The starting design is a 90-residue minibinder that lays its fourth strand alongside a strand of its target, a BolA-like protein from Apicomplexa. Side chains across the binder's sheet meet the neighbouring target helices.

Target: MVRAVVEEKIRSALSPTILKLIDKSGGCGAAFDAVIVSSLFEGKSLLDRHRLVNSALSEEMDKIHAFSMKCHTPKEWEEKNKNE

Starting design: QKYILEEYSYTSKDGDKLFATLVKSVKDGKTYYFVFLEIEFPGEKDGESKFRRFETLKEAKDTMDKAFELIKEALDKGIKDYNLLSLLDQ

Folding the sequences together gives this model.
């Protein structure tokens, strides 16, 4: 299943403390929204974080029609949720 | 094999950033085109990106060019909304 492979690739490459991955295509694995929280994003620009995730998914991109993502460090994530 | 065909960037007067990348992908005799859009709001230390797959270069470039200009206009008006990335779905 494309979703399971996408999740595995993100976990393997980024070791996220939080991964929220939503299949927006009714289980077809064609479109996803992701929130990825990883300490590996520390010190990286937002652009570099997004490109790191895209690189981890490079083999799966041919099966994905659309993919949206937000990439946070654990500290950034704690600050966002503290205000919620 | 993936090939970057075009890259664009824009920084609004507020310092908000927009990036677009057009990529050609050739694998196992199949060709796809990807448009990557990324918006950053540095004052909020936050950003979001989206990519979409296209089967033709014309569709990818037309969609990217339209979305880029519309998002650029929105950023110039001070709009700070990641839903702007949904213009890639149009």
């Amino acid at each position: 299943m494309v979703r399971a492979v996408v999740e595995e690739k993100i976990r393997s490459a980024l070791s996220p403390t939080i991964l929220k991955l939503i299949d927006k295509s009714g289980g077809c694995g064609a479109a996803f929204d992701a929130v990825i929280v990883s300490s590996l994003f520390e010190g990286k620009s937002l652009l570099d974080r997004h490109r790191l995730v895209n690189s981890a998914l490079s083999e799966e991109m041919d099966k994905i029609h659309a993919f949206s993502m937000k990439c946070h460090t654990p500290k950034e994530w704690e600050e966002k949720n503290k205000n919620e | 094999q993936k090939y970057i065909l075009e890259e664009y960037s824009y920084t609004s007067k507020d310092g908000d950033k927009l990036f677009a990348t057009l990529v050609k992908s050739v694998k196992d005799g199949k060709t796809y085109y990807f448009v990557f859009l990324e918006i950053e709001f540095p004052g909020e230390k936050d950003g979001e990106s989206k990519f979409r797959r296209f089967e033709t270069l014309k569709e990818a470039k037309d969609t990217m060019d339209k979305a880029f200009e519309l998002i650029k206009e929105a950023l110039d008006k001070g709009i700070k909304d990641y839903n702007l990335l949904s213009l890639l779905d149009q």

All structures, and every gain, loss or tie in binding, are computed rather than measured.

## Variant 1

What does F34K+G47M do to the starting design?

Prediction: The modelled interface deteriorates severely, leaving no reliable binding pose. Binder Phe34 originally rests against target Met61, while Gly47 lies near target Leu46 and His50. A charge beside methionine or bulk in place of glycine could each be responsible.

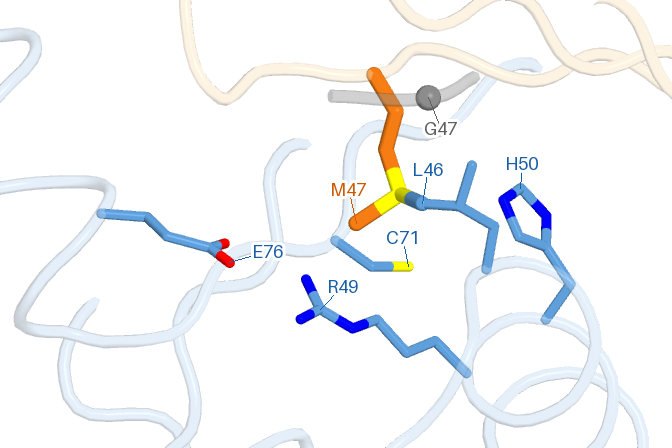
G47M near target Leu46, Arg49 and His50, with the old side chain gray, the new one orange and target residues blue. Only one of the repeated predictions is pictured each time, with dashes for its possible hydrogen bonds; the text goes by what most predictions agree on, which may be fewer bonds.

## Variant 2

How does E40L+F51I fare?

Prediction: The predicted effect is strongly negative, and the binder cannot be placed with confidence. In the starting design, Glu40 touches target Leu46 and hydrogen-bonds to the Leu47 backbone, while binder Phe51 nestles among target Met61, Ile64 and Phe67. Isoleucine may fill that hydrophobic patch poorly.

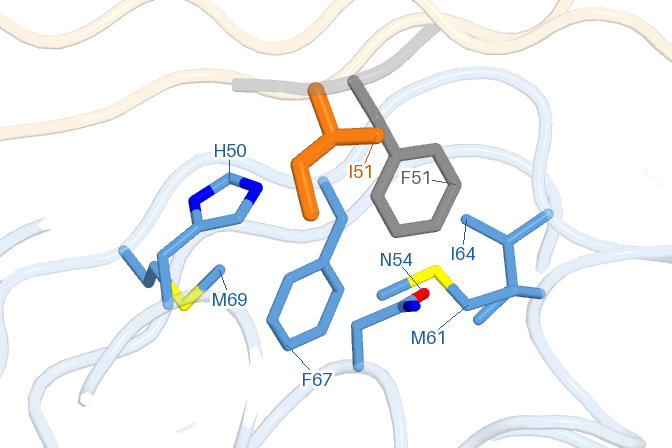
F51I beside target Met61, Ile64 and Phe67.

## Variant 3

What follows from E48W+S49T, on the pairing strand?

Prediction: Predicted affinity falls sharply. Binder Trp48 still touches target Lys70 but cannot form glutamate's salt bridge. Binder Thr49 keeps its backbone bond to target Met69 and adds packing there. The larger side chains may fit awkwardly where the strands meet.

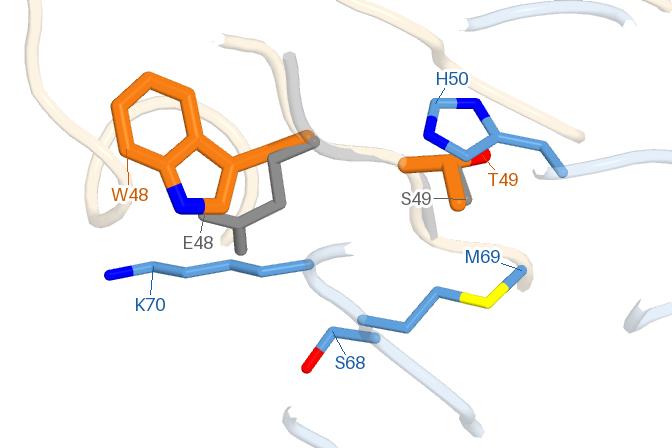
E48W+S49T with target His50, Met69 and Lys70.

## Variant 4

What about S49W alone?

Prediction: This mutation is expected to reduce affinity greatly. Binder Trp49 retains serine's contacts and also presses against target Asn54, Phe67 and Met69. Touching more residues need not mean fitting better, and the indole ring probably crowds this site.

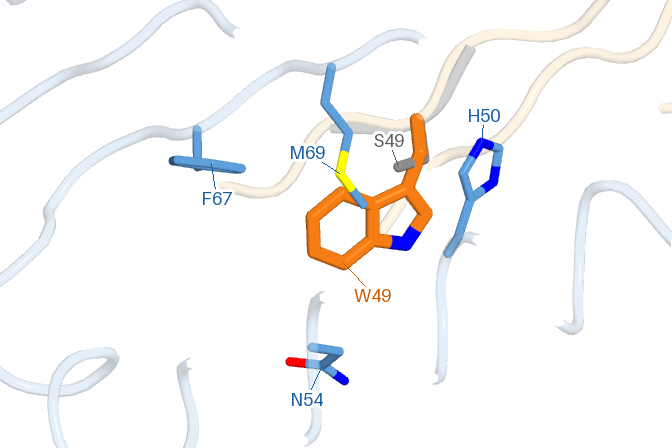
S49W among target His50, Asn54, Phe67 and Met69.

## Variant 5

How does E48A compare with the starting design?

Prediction: It is predicted to strengthen binding and becomes the running best. Binder Ala48 still touches target Lys70, although that lysine loses its salt bridges to binder positions 46 and 48. The contacts do not explain the gain.

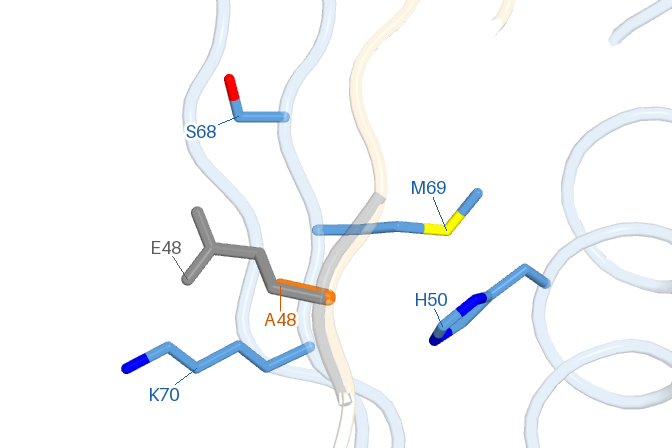
E48A near target Ser68, Met69 and Lys70.

## Variant 6

With E48A in place, what does E38D+S49A do?

Prediction: The modelled interface improves, and both mutations are carried forward. The binder's shorter Asp38 stays against target Leu47 and gains a hydrogen bond to His50. Binder Ala49 preserves strand pairing and adds packing against target Met69, plausibly supplying nonpolar contact without bulk. Either mutation could account for the gain.

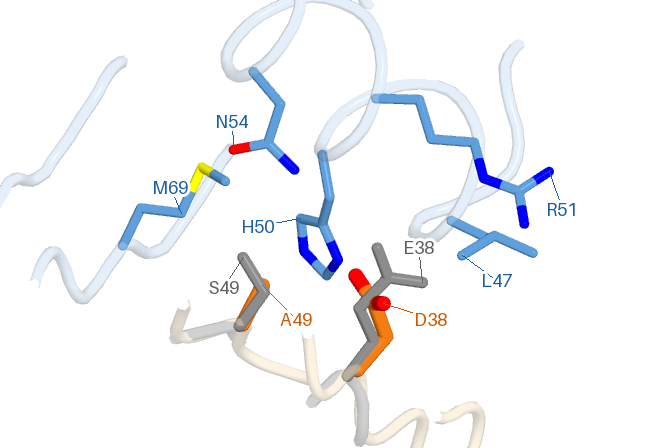
E38D+S49A with target Leu47, His50 and Met69.

## Variant 7

Does E40L+F51L change the running best's fit?

Prediction: The pair is predicted to weaken binding greatly. Binder Leu40 keeps contact with target Leu46 but loses the hydrogen bond to Leu47. Binder Leu51 holds on to target Phe67 yet no longer reaches Met61 or Ile64, suggesting that leucine is too small to span the patch.

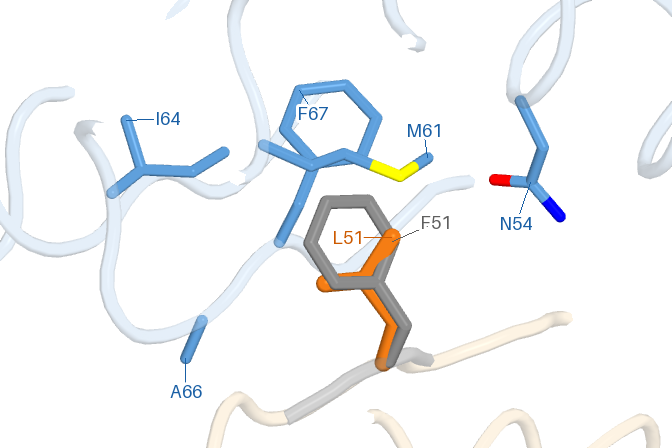
F51L beside target Met61, Ile64 and Phe67.

## Variant 8

What happens with F19Y+A48M?

Prediction: Predicted affinity is about unchanged, so the running best stays. Binder Tyr19 meets target Leu47 as phenylalanine does. Binder Met48, like the alanine it replaces, only grazes the target, so its extra length appears to go unused.

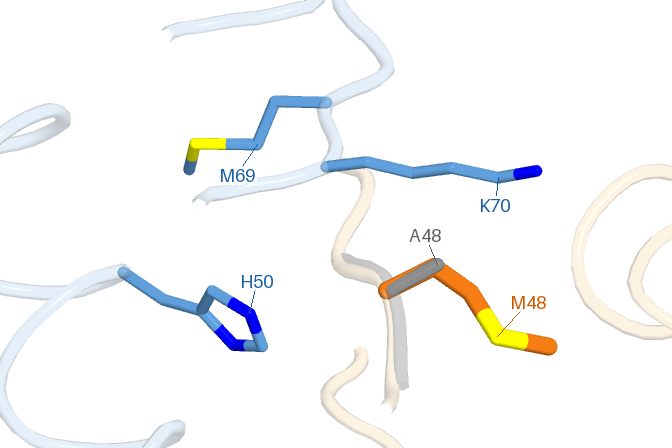
A48M near target His50, Met69 and Lys70.

## Variant 9

Where does E40I+Y82D lead?

Prediction: The pair is expected to enhance affinity and joins the running best. Binder Ile40 gives up the hydrogen bond to target Leu47 but offers Leu46 a hydrophobic partner. On the binder's second helix, Asp82 replaces tyrosine's packing against target Lys70 with a salt bridge, and binder Gly47 gains a backbone hydrogen bond to that lysine. Both substitutions look chemically well matched, though their contributions cannot be separated.

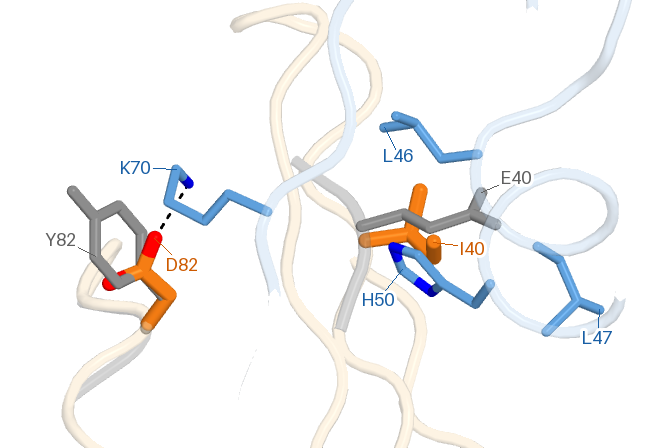
E40I+Y82D with target Leu46, Leu47 and Lys70.

## Variant 10

What is the effect of K27R+A48V?

Prediction: The predicted effect is neutral, and neither mutation is kept. Binder Arg27 repeats lysine's hydrogen bond to the backbone of target Glu59. Binder Val48 makes firmer contact with target Lys70, without evident benefit.

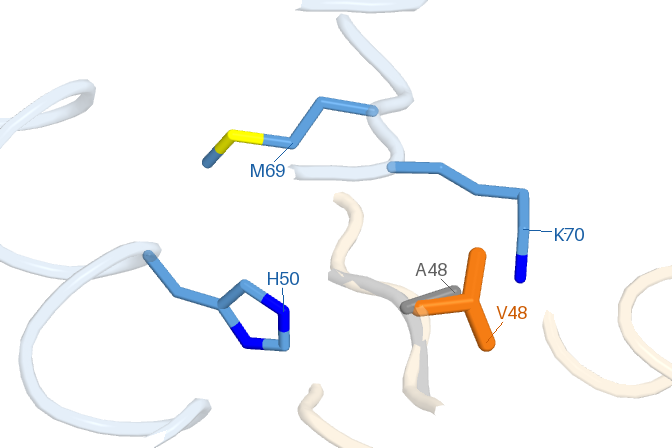
A48V beside target His50, Met69 and Lys70.

## Variant 11

How does the third strand respond to F34I?

Prediction: Modelled binding holds roughly steady, and the running best keeps Phe34. Isoleucine leans on target Met61 just as phenylalanine does, which suggests that a hydrophobic side chain suffices here without being aromatic.

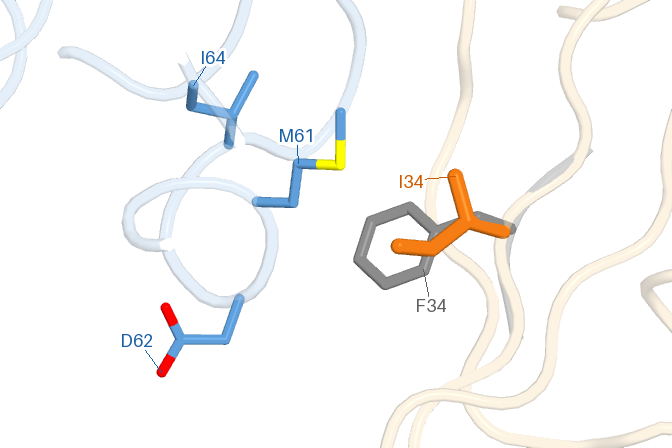
F34I near target Met61, Asp62 and Ile64.

## Variant 12

What does F34A+F36H do along the same strand?

Prediction: Predicted affinity falls. Binder Ala34 no longer reaches target Met61, while binder His36 keeps Met61 but loses Asn54. Binder Tyr32 also parts from target Asp62. Thinner hydrophobic cover over this helical surface is a likely cause.

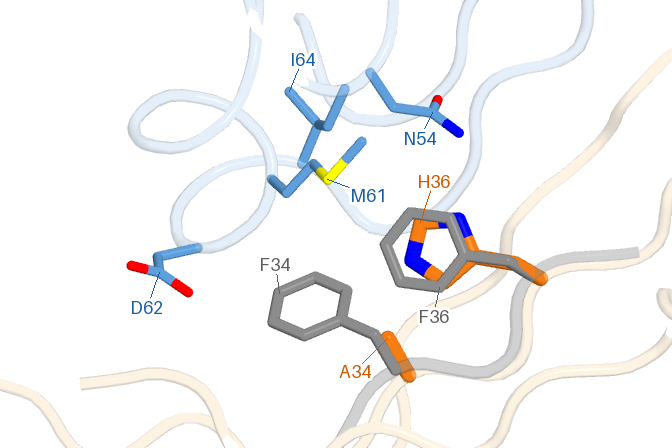
F34A+F36H with target Asn54, Met61 and Asp62.

## Variant 13

How does F19R+F51Y compare with the running best?

Prediction: The modelled interface deteriorates. Binder Arg19 abandons the contact with target Leu47 and brings a positive charge close to target Arg51. Binder Tyr51 retains phenylalanine's contacts, so repulsion is the more visible explanation, although a cost from the added hydroxyl cannot be excluded.

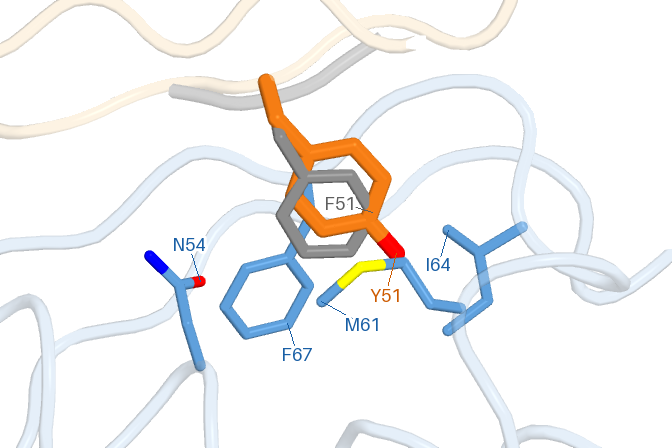
F51Y among target Asn54, Met61, Ile64 and Phe67.

## Variant 14

What comes of F19Y+G43A?

Prediction: Expected affinity stays about level, and the pair is not adopted. Binder Tyr19 again preserves the aromatic contact with target Leu47. Binder position 43 lies in a loop and has no lasting contact with the target as either glycine or alanine.

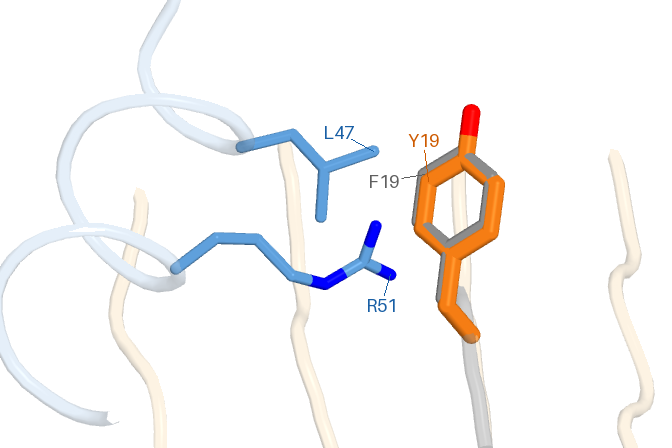
F19Y beside target Leu47 and Arg51.

## Variant 15

How does F36L+E44R turn out?

Prediction: Predicted binding is essentially the same, leaving the running best in place. Binder Leu36 only brushes target Asn54 and Met61, where phenylalanine sits closely, and Arg44 in the binder's loop finds no steady partner. Close packing at position 36 may therefore be dispensable.

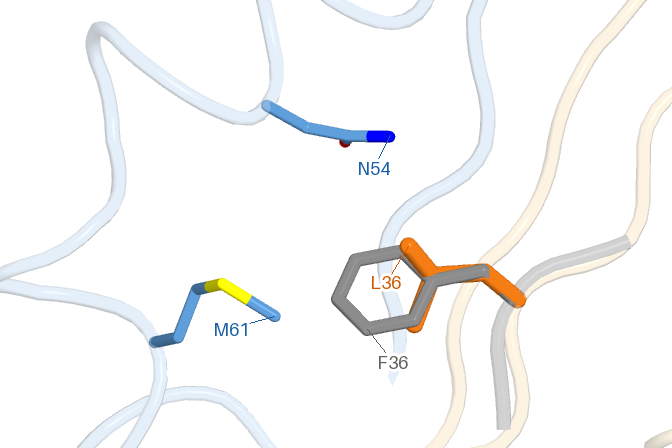
F36L near target Asn54 and Met61.

## Variant 16

What does K50L do on the pairing strand?

Prediction: It is predicted to weaken binding. Binder Leu50 still touches target Ser68 but cannot donate lysine's hydrogen bond. Target Lys70 also loses its salt bridge to binder Asp46 and its hydrogen bond to Gly47. New contacts from binder Glu44 apparently fail to make up for these polar links.

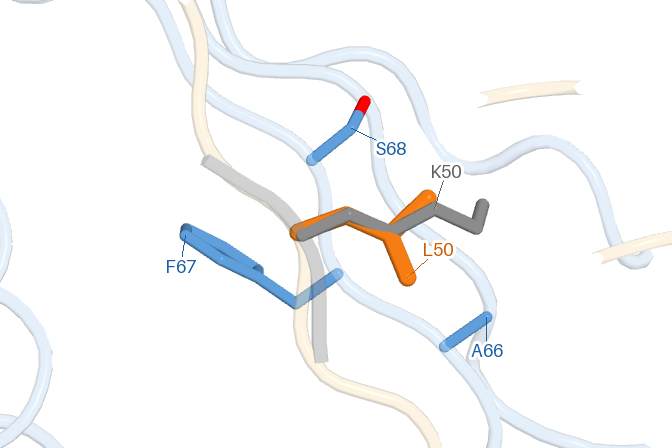
K50L alongside target Ala66, Phe67 and Ser68.

## Variant 17

What is the result of D38G+F51N?

Prediction: Predicted affinity falls steeply. Binder Gly38 has no side chain to meet target Leu47 or His50. Binder Asn51 keeps the backbone pairing and hydrogen-bonds to target Asn54, but gives up packing with Met61, Ile64 and Phe67, probably a poor exchange.

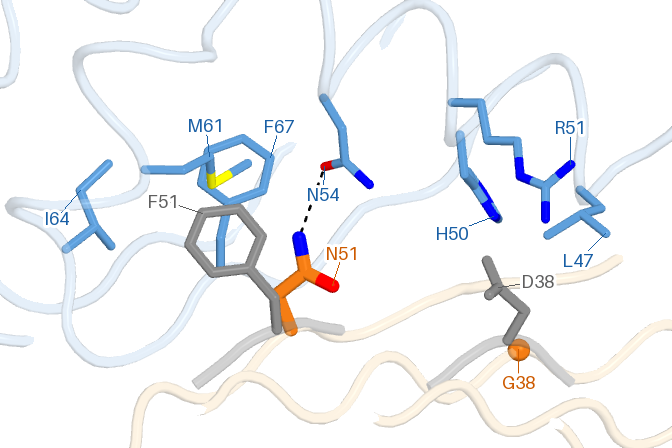
D38G+F51N with target Leu47, His50, Asn54, Met61 and Phe67.

## Variant 18

How does A49Y+R53Y affect the interface?

Prediction: The predicted effect is strongly negative. Binder Tyr49 gains a hydrogen bond to target Asn54 but may crowd the site, as tryptophan seems to. Binder Tyr53 stays against target Ile64 and His65 while losing arginine's hydrogen bond to the Asp62 backbone. Either change could contribute.

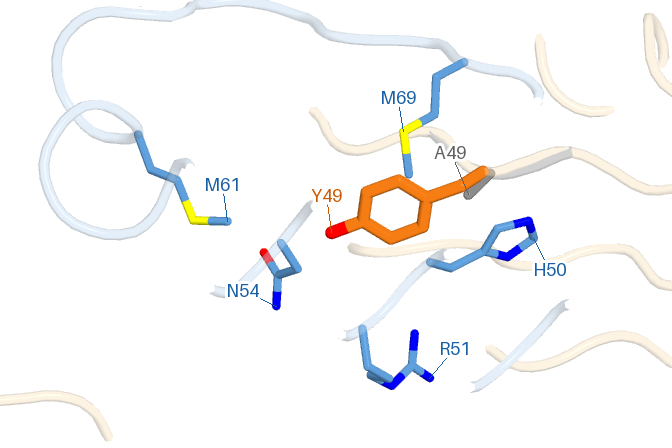
A49Y among target His50, Asn54 and Met69.

## The overall best

The best design is variant 9, carrying E38D+E40I+E48A+S49A+Y82D. Its interface is modelled with confidence, and its predicted binding is far better than that of the starting design.

Final design: QKYILEEYSYTSKDGDKLFATLVKSVKDGKTYYFVFLDIIFPGEKDGAAKFRRFETLKEAKDTMDKAFELIKEALDKGIKDDNLLSLLDQ

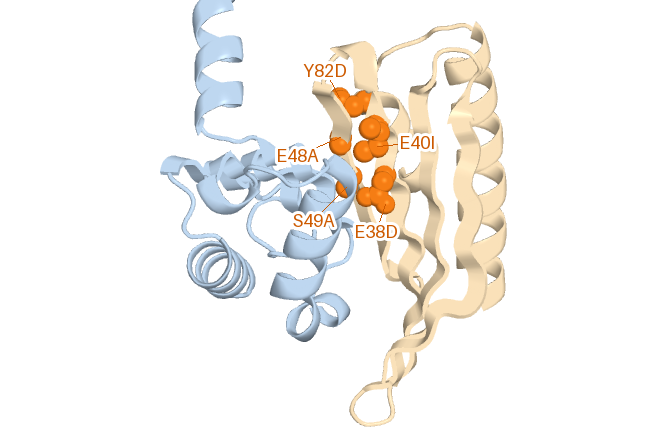
The final complex, with the target pale blue, the binder pale orange and side chains that differ from the start as orange spheres.

## What does this target want from a binder?

The predictions favor a strand paired through the backbones of binder positions 49, 51 and 53 with target Met69, Phe67 and His65. Along that binder strand, they favor a small alanine at 49, hydrogen-bond donors at Lys50 and Arg53, and Phe51 spanning the target's hydrophobic patch. Position 48 does better with alanine than glutamate and appears to tolerate valine or methionine.

Around the strand, the models favor hydrophobic binder residues: an aromatic ring at 19 for target Leu47, phenylalanine or isoleucine at 34 for Met61, and isoleucine at 40 for Leu46. Binder aspartates at 38 and 82 complement target His50 and Lys70, though these, like Ile40 and Ala49, are supported only by paired mutations.

In the binder, the predictions argue against bulk at 49 and leucine at 50. With less certainty, because the mutations come in pairs, they also argue against smaller side chains at 51, alanine or lysine at 34, and a positive charge at 19 facing target Arg51.